The problem at this site is to cover a greasy groove whose edges carry charge. Leucine, isoleucine, valine, methionine and aromatic side chains make up its floor, while acidic and basic residues stand around it, so a binder needs nonpolar side chains facing inward and charges of the right sign at the rim. The target is FliS, a flagellar secretion chaperone from Spirochaetales; proteins of this family hold flagellin in the cell until it is exported. The binder is a minibinder of 76 residues, with two helices that lie against the target.

Target sequence: MNKTDRLKSYKETQIKTANQGKLIVMLYDGAIKYLNLALDSMNASDRHYDAISNNIIKVQDIVTELMISLDYERGGEISKNLFSLYVFMNRQLLEANIQKKINPINEVKTLLLELRSAWVEVSERRDMESRTGQRGGVNIAG

Starting binder sequence: DDDDDDDDEESEEEKEKYLKEKRELLKQYKKINKEIIEEAKKTGGDEDDEILQELWEKYYEVEEKIVKVYDKLADQ

Predicted starting complex, target first:
Amino acid sequence: MNKTDRLKSYKETQIKTANQGKLIVMLYDGAIKYLNLALDSMNASDRHYDAISNNIIKVQDIVTELMISLDYERGGEISKNLFSLYVFMNRQLLEANIQKKINPINEVKTLLLELRSAWVEVSERRDMESRTGQRGGVNIAG
Amino acid sequence: DDDDDDDDEESEEEKEKYLKEKRELLKQYKKINKEIIEEAKKTGGDEDDEILQELWEKYYEVEEKIVKVYDKLADQ
Repeated sequence: MNKTDRLKSYKETQIKTANQGKLIVMLYDGAIKYLNLALDSMNASDRHYDAISNNIIKVQDIVTELMISLDYERGGEISKNLFSLYVFMNRQLLEANIQKKINPINEVKTLLLELRSAWVEVSERRDMESRTGQRGGVNIAG
Repeated sequence: DDDDDDDDEESEEEKEKYLKEKRELLKQYKKINKEIIEEAKKTGGDEDDEILQELWEKYYEVEEKIVKVYDKLADQ
């Protein structure tokens, strides 16, 4: 393998790693969007229960995708904590869907907003590491 | 300490087992979630509905299994 082929392969790997961080933030933004649509429908005078249910289910699908995408090899205790929060969110959203309760939806929204802020910070750090040729492969699970 | 090769091969095989189990449990998780929503819709959210109670029991059971599988994957 010549030098040009090695460089091309290295660049492609870095682009994929950086895009994964952006994908996670985009998933959070999608989930928050659907939570807001569900909240709007709950606050409407004629409360469209099918729309509420469908938007909550879309949030749950996104949260489940986040559960699937967790890097349990590199995340350690942080990944365990995130996994537990995602499980909690899905249960809260299921209960909110059944009981048509607003408070659990707002609780999940608050958690998603806080986690989104943390993921943005992590994504920016990984971008810096990728530009220096480093991967986010540091073992923090110890 | 130099015997990590045997542990690595056994660990990789066990990891693949747990990854497969995780995928299957997440499929069950999604299915039960939708079944609970549909049953609650039929009964207007009656908490005493026997089918709904059975579905909640399955939901918590699958949830517990998912947590255990994830713990094993994270412990490596």

In the starting model, helix 1 of the binder runs from Lys15, paired with the target's Glu73, to Lys41, paired with the target's Asp50. Between them, Leu26, Ile36 and Ile37 cover nonpolar parts of the target, and Asn33 hydrogen-bonds to its Gln60. On helix 2, Trp56 and Tyr59 lie over the target's Leu94, Glu63 pairs with its Arg91, and Tyr70 sits among its Leu70, Tyr72 and Phe83. Structures and outcomes alike are computed: each verdict is a prediction model's reading of the interface, and none of it was measured in a laboratory.

Trial 1 was L19I. Leu19, on helix 1 of the binder, rested against the target's Tyr72. If the binder was given L19I, it was predicted to bind the target no differently, and the parent sequence stayed as it was. Ile19 made no lasting contact with the target. The lost touch on Tyr72 probably contributed little, since one nonpolar side chain had replaced another of the same size.

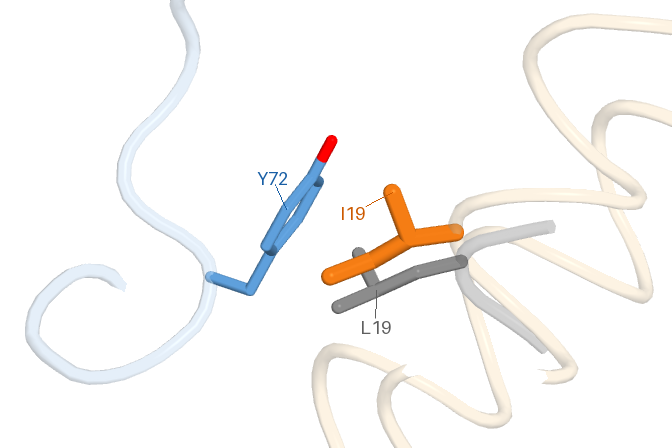
Close-up of L19I beside the target's Tyr72, with the old side chain in gray, the new one in orange and the target residue in blue. Here and below, any dashes link polar atoms that lie close in one sampled model; the description keeps to bonds found in a majority of the models.

Trial 2 was D75S, near the end of helix 2, where the binder's Asp75 formed a salt bridge with the target's Lys80. With D75S included, the binder was predicted to track the parent sequence closely, and the substitution was not carried forward. Ser75 has no charge and held no steady contact. The salt bridge was apparently worth little to the predicted binding.

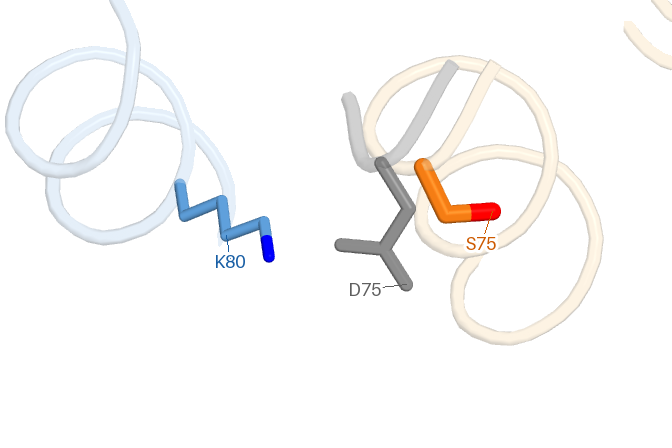
Close-up of D75S beside the target's Lys80.

Trial 3 was L26S/E63S. Leu26, on helix 1, covered the target's Ile68; Glu63, on helix 2, touched Val87 and formed a salt bridge with Arg91. With L26S/E63S in place, binding to the target was predicted to be far weaker than for the parent sequence, which was kept. The model no longer settled on a placement for the binder, so no new contacts can be read. The pair removed a nonpolar side chain and a charge together, and the trial cannot say which loss mattered more.

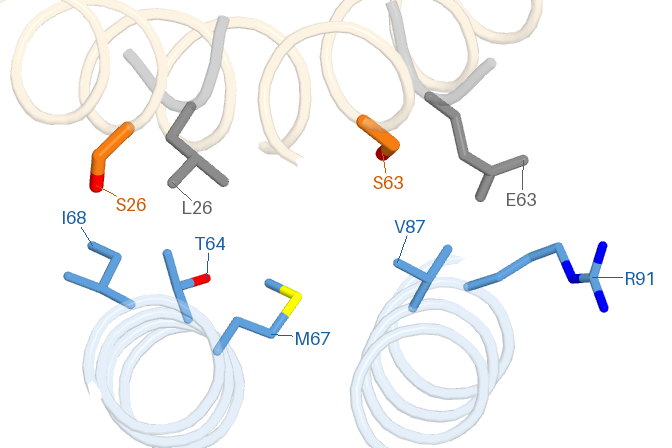
Close-up of L26S/E63S with the target's Thr64, Met67, Ile68, Val87 and Arg91.

Trial 4 was E63T/Y70K. Glu63 still had its salt bridge with the target's Arg91, and Tyr70, on helix 2, lay against the target's Leu70, Tyr72, Ser79, Lys80 and Phe83. If the binder was given E63T/Y70K, it was predicted to bind the target far worse, so the parent sequence was unchanged. Again no reliable placement emerged. A likely factor is charge: Thr63 cannot pair with Arg91, and Lys70 would bring a positive charge close to the target's Lys80.

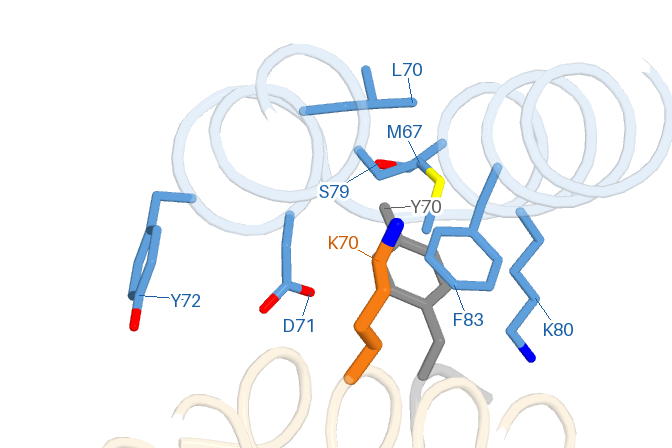
Close-up of Y70K with the target's Met67, Leu70, Asp71, Tyr72, Ser79, Lys80 and Phe83.

Trial 5 was V67L/Y70F, both on helix 2. Val67 only grazed the target's Phe83, and Tyr70 had the contacts just described. As long as V67L/Y70F was included, the binder was predicted to outbind the parent sequence, and both substitutions were carried forward. Leu67 lay against Phe83 and Val87, Phe70 kept every contact of the tyrosine, and the side chain of the binder's Lys22 gained a hydrogen bond to the backbone of the target's Ile68. The larger nonpolar side chain at 67 may have helped, though the two changes were not separated.

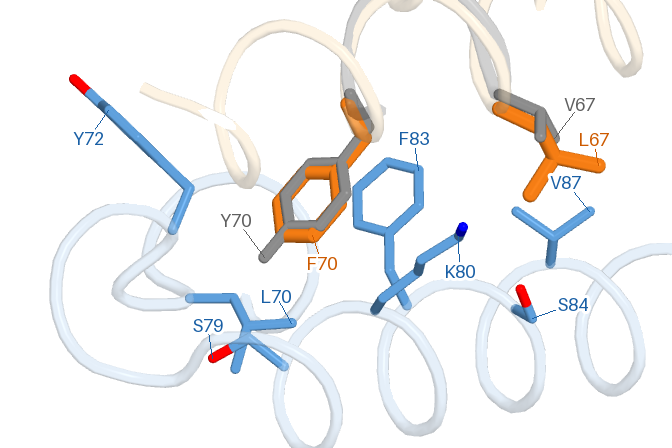
Close-up of V67L/Y70F with the target's Leu70, Tyr72, Ser79, Lys80, Phe83, Ser84 and Val87.

Trial 6 was E63L/F70Y. Glu63 was touching the target's Val87 and pairing with its Arg91, while Phe70 sat among Leu70, Tyr72, Ser79, Lys80 and Phe83. With E63L/F70Y in place, binding to the target was predicted to be far weaker than for the parent sequence, which stood. The model found no dependable placement. Leu63 is nonpolar but cannot answer the charge of Arg91, which may be part of the reason; the return to tyrosine at 70 is confounded with it.

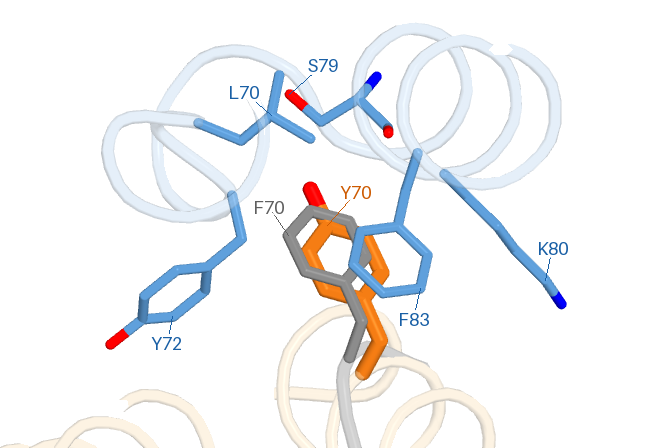
Close-up of F70Y with the target's Leu70, Tyr72, Ser79, Lys80 and Phe83.

Trial 7 was I37A/F70Y. Ile37, on helix 1, touched the target's Ile57, Leu94 and Asn97; Phe70 was placed as before. If the binder was given I37A/F70Y, it was predicted to bind the target far worse, and neither substitution was kept. Ala37 reached only Ile57, and Tyr70 lost Leu70. The binder's Lys30 lost its salt bridge with the target's Asp61, and Asn33 came away from Leu94, while Tyr29 gained contacts with Met67 and Asn90. The small alanine probably left part of the nonpolar surface uncovered.

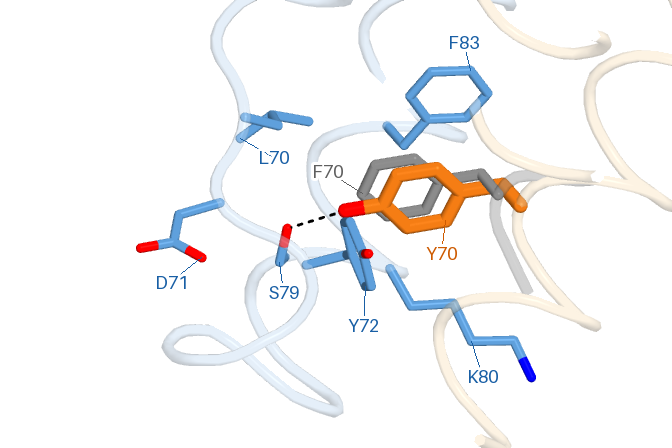
Close-up of F70Y with the target's Leu70, Asp71, Tyr72, Ser79, Lys80 and Phe83.

Trial 8 was A74V, near the end of helix 2, where Ala74 made only slight contact with the target's Tyr72. With A74V included, the binder was predicted to outbind the parent sequence, and valine was carried forward. Val74 covered Tyr72, Gly76 and Lys80. As the only change, it can take the credit, most likely because a larger nonpolar side chain covers more of this surface.

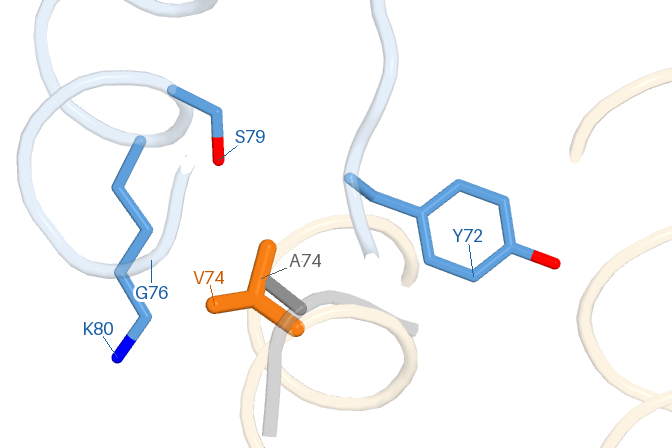
Close-up of A74V with the target's Tyr72, Gly76, Ser79 and Lys80.

Trial 9 was Y29R/I36M/L52M. On helix 1, Tyr29 lightly touched the target's Val87, Asn90 and Arg91, and Ile36 lay against Leu94 and Ile98; Leu52, on helix 2, had no steady contact. With Y29R/I36M/L52M in place, binding to the target was predicted to be stronger than for the parent sequence, and all three were carried forward. Arg29 settled on Asn90, Met36 kept both its partners, and Met52 reached Ile98. The long nonpolar side chain at 52 may have helped, but the three effects cannot be told apart.

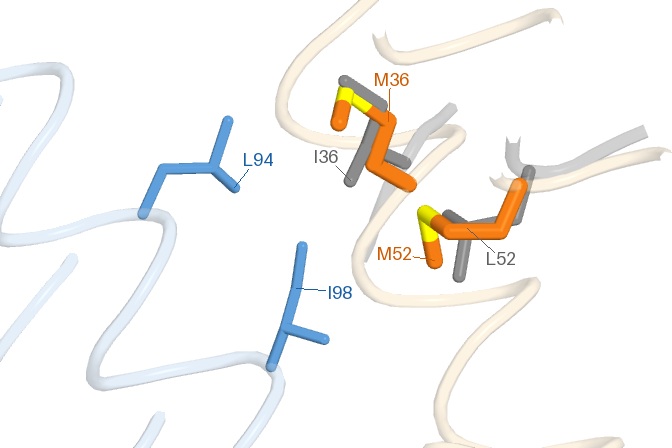
Close-up of I36M/L52M with the target's Leu94 and Ile98.

Trial 10 was N33Y. Asn33, midway along helix 1, hydrogen-bonded to the target's Gln60 and touched Leu94. If the binder was given N33Y, it was predicted to bind the target far worse, so asparagine stayed. Tyr33 actually made more contacts, touching Ile57, Gln60 and Leu94 and hydrogen-bonding to Gln60 and Asn97, and Arg29 gained some too. The binder's Asp71 lost its contact with Lys80, but the contacts do not explain so large a drop. Tyrosine's bulk may be poorly accommodated here.

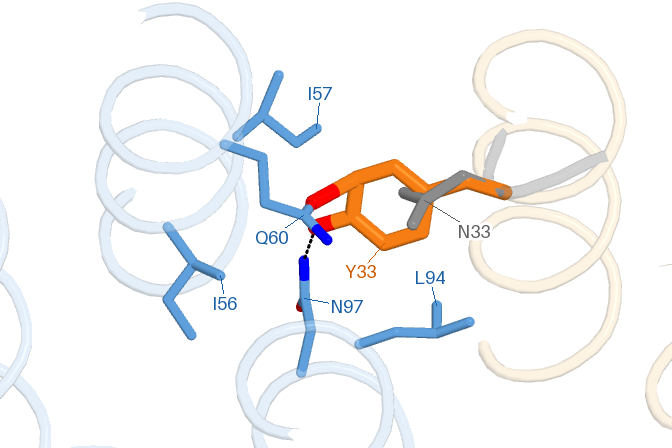
Close-up of N33Y with the target's Ile56, Ile57, Gln60, Leu94 and Asn97.

Trial 11 was N33F/Y60E/D75Q. Asn33 was bonded to the target's Gln60, Tyr60 on helix 2 lay on Arg91, and Asp75 paired with Lys80. As long as N33F/Y60E/D75Q was included, the binder was predicted to fall far short of the parent sequence, which was retained. Phe33 touched Gln60 and Leu94 without a hydrogen bond, Glu60 formed a salt bridge with Arg91, and Gln75 had no steady contact. The loss of polarity at 33 is one plausible cause among three changes.

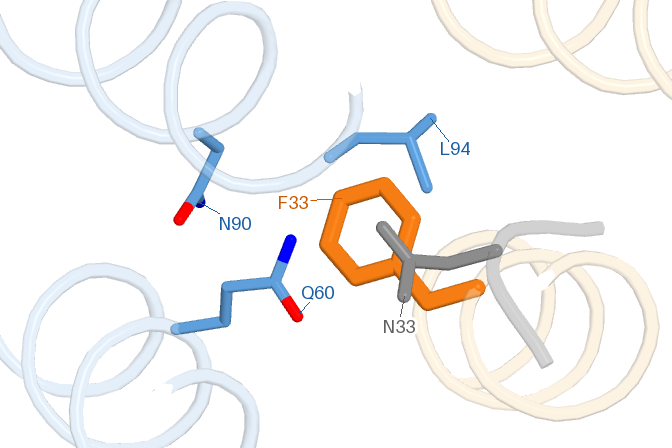
Close-up of N33F with the target's Gln60, Asn90 and Leu94.

Trial 12 was L73P. Leu73, near the end of helix 2, rested on the target's Tyr72. With L73P in place, binding to the target was predicted to be weaker than for the parent sequence, and leucine was kept. Pro73 touched nothing steadily, Lys22 lost its hydrogen bond to the backbone of Ile68, and Phe70 lost Leu70, although the binder's Asp71 gained a salt bridge with Lys80. Proline fits poorly within a helix, which probably disturbed the neighboring contacts.

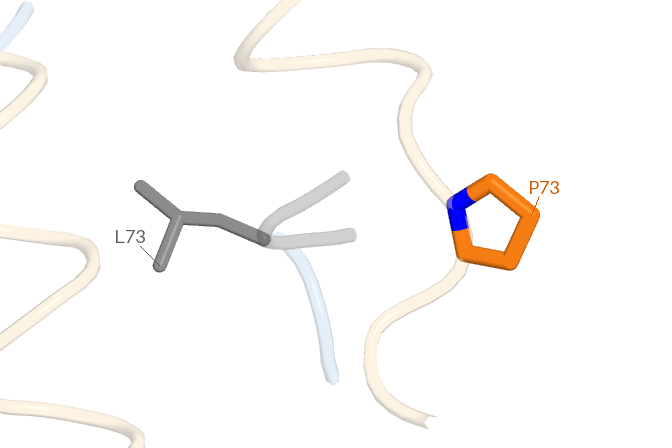
Close-up of L73P with the old binder laid onto the new pose, where no target residue is close enough to be drawn.

Trial 13 was K41R/L67W/L73W. Lys41, on helix 1, paired with the target's Asp50; on helix 2, Leu67 touched Ser84 and Val87, and Leu73 touched Tyr72. If the binder was given K41R/L67W/L73W, it was predicted to bind the target worse, and none of the three was adopted. Arg41 kept the salt bridge and added a hydrogen bond to Ser53, Trp67 also reached Phe83, and Trp73 moved to the target's Arg74. Phe70, however, lost Leu70 and Tyr72, perhaps because the bulky tryptophans displaced it.

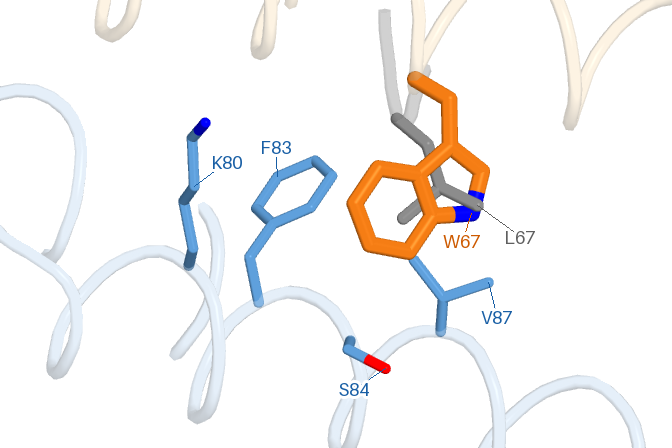
Close-up of L67W with the target's Lys80, Phe83, Ser84 and Val87.

Trial 14 was K15Y/D71E. Lys15, early in helix 1, formed a salt bridge with the target's Glu73, and the binder's Asp71, on helix 2, touched Lys80. With K15Y/D71E included, the binder was predicted to underperform the parent sequence, which was left unchanged. Tyr15 only brushed Tyr72, and Glu71 had no steady contact. Lys22 exchanged its bond to the backbone of Ile68 for one to Tyr72 and left Phe83. Tyrosine has no charge to offer Glu73, a likely part of the cost.

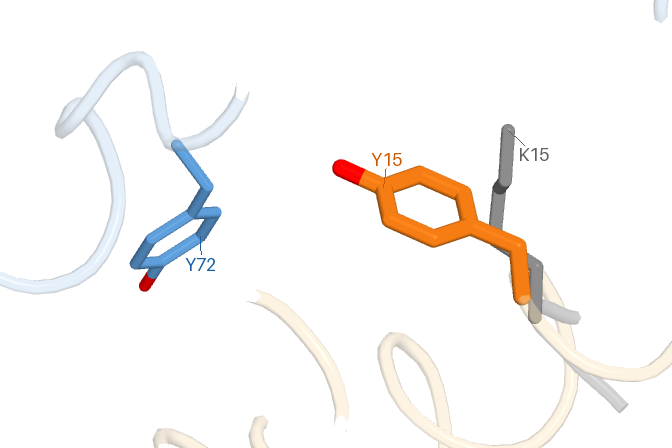
Close-up of K15Y beside the target's Tyr72, with the old binder laid onto the new pose.

Trial 15 was L19S/I66L/L73I. Leu19 and Leu73 both touched the target's Tyr72, and Ile66, on helix 2, touched Phe83. With L19S/I66L/L73I in place, binding to the target was predicted to be about the same as for the parent sequence, so nothing was carried forward. Ser19 hydrogen-bonded to the target's Asp71, Leu66 stayed on Phe83, and Ile73 barely met Asp71. Lys22 formed a salt bridge with that same Asp71, while Lys15 lost Glu73. The new polar contacts may have offset those lost.

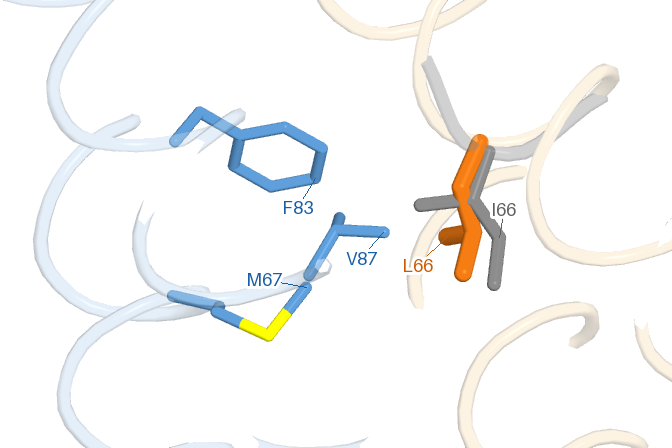
Close-up of I66L with the target's Met67, Phe83 and Val87.

Trial 16 was K15H/N33D/L67S. Lys15 paired with the target's Glu73, Asn33 bonded to Gln60 and touched Leu94, and Leu67 lay on Ser84 and Val87. If the binder was given K15H/N33D/L67S, it was predicted to bind the target far worse, and the parent sequence remained in place. His15 touched Glu73 without a salt bridge, Asp33 kept Leu94 but not the hydrogen bond, and Ser67 only grazed Phe83. The small, polar serine probably covers the nonpolar surface poorly, though its share cannot be isolated.

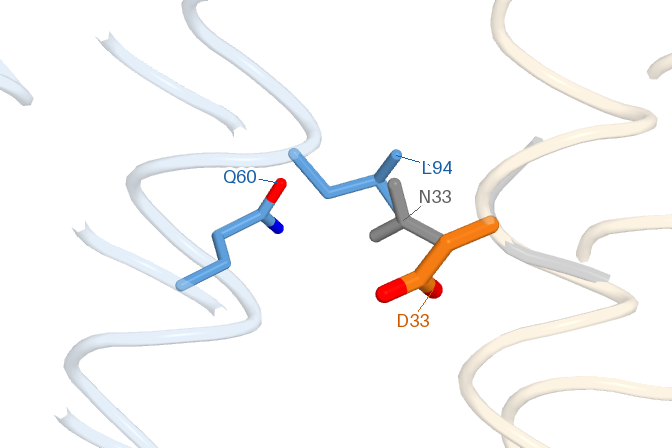
Close-up of N33D with the target's Gln60 and Leu94.

The best design overall was the one reached in trial 9, carrying Y29R, I36M, L52M, V67L, Y70F and A74V. It was predicted to bind far better than the starting binder.

Final binder sequence: DDDDDDDDEESEEEKEKYLKEKRELLKQRKKINKEMIEEAKKTGGDEDDEIMQELWEKYYEVEEKILKVFDKLVDQ

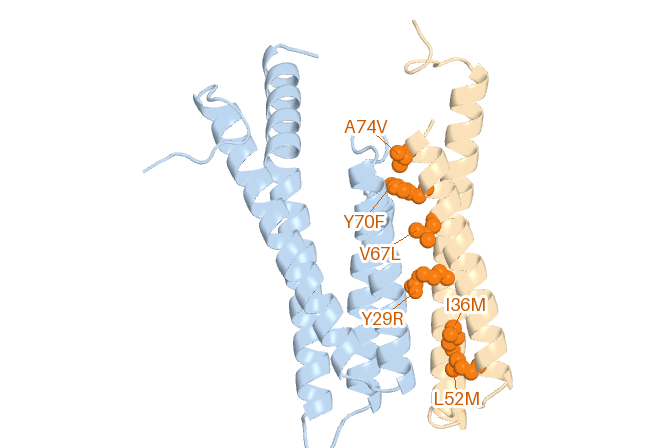
The whole final complex, with the target in pale blue, the binder in pale orange and the side chains that differ from the start shown as orange spheres.

Taken together, the predictions favor a binder that lays nonpolar side chains along the groove and keeps a few polar ones in place. On helix 2, position 74 has the clearest lesson: valine beat alanine on its own, over the target's Tyr72 and Lys80. Position 70 seems to want phenylalanine, and position 67 leucine; lysine or tyrosine at 70, and tryptophan or serine at 67, appeared only in weaker designs, always with other changes. On helix 1, the predictions favor nonpolar bulk at 26 and 37, though serine and alanine there were also tried only in company. Methionine at 36 and 52 and arginine at 29 arrived together and are best kept as a set.

Asparagine at 33 is worth keeping beside Gln60 and Leu94: tyrosine alone was far worse, and phenylalanine and aspartate were in far weaker combinations. Glutamate at 63, facing Arg91, also looks important, since serine, threonine and leucine each came with a large predicted loss, never alone. Lysine at 15 suits Glu73, but its salt bridge vanished in trial 15 without a net cost. Position 19 is tolerant, and the charge at 75 could be removed alone without effect. At 73, proline is best avoided, while isoleucine was tolerated in combination. More contacts did not guarantee a better prediction, as N33Y showed.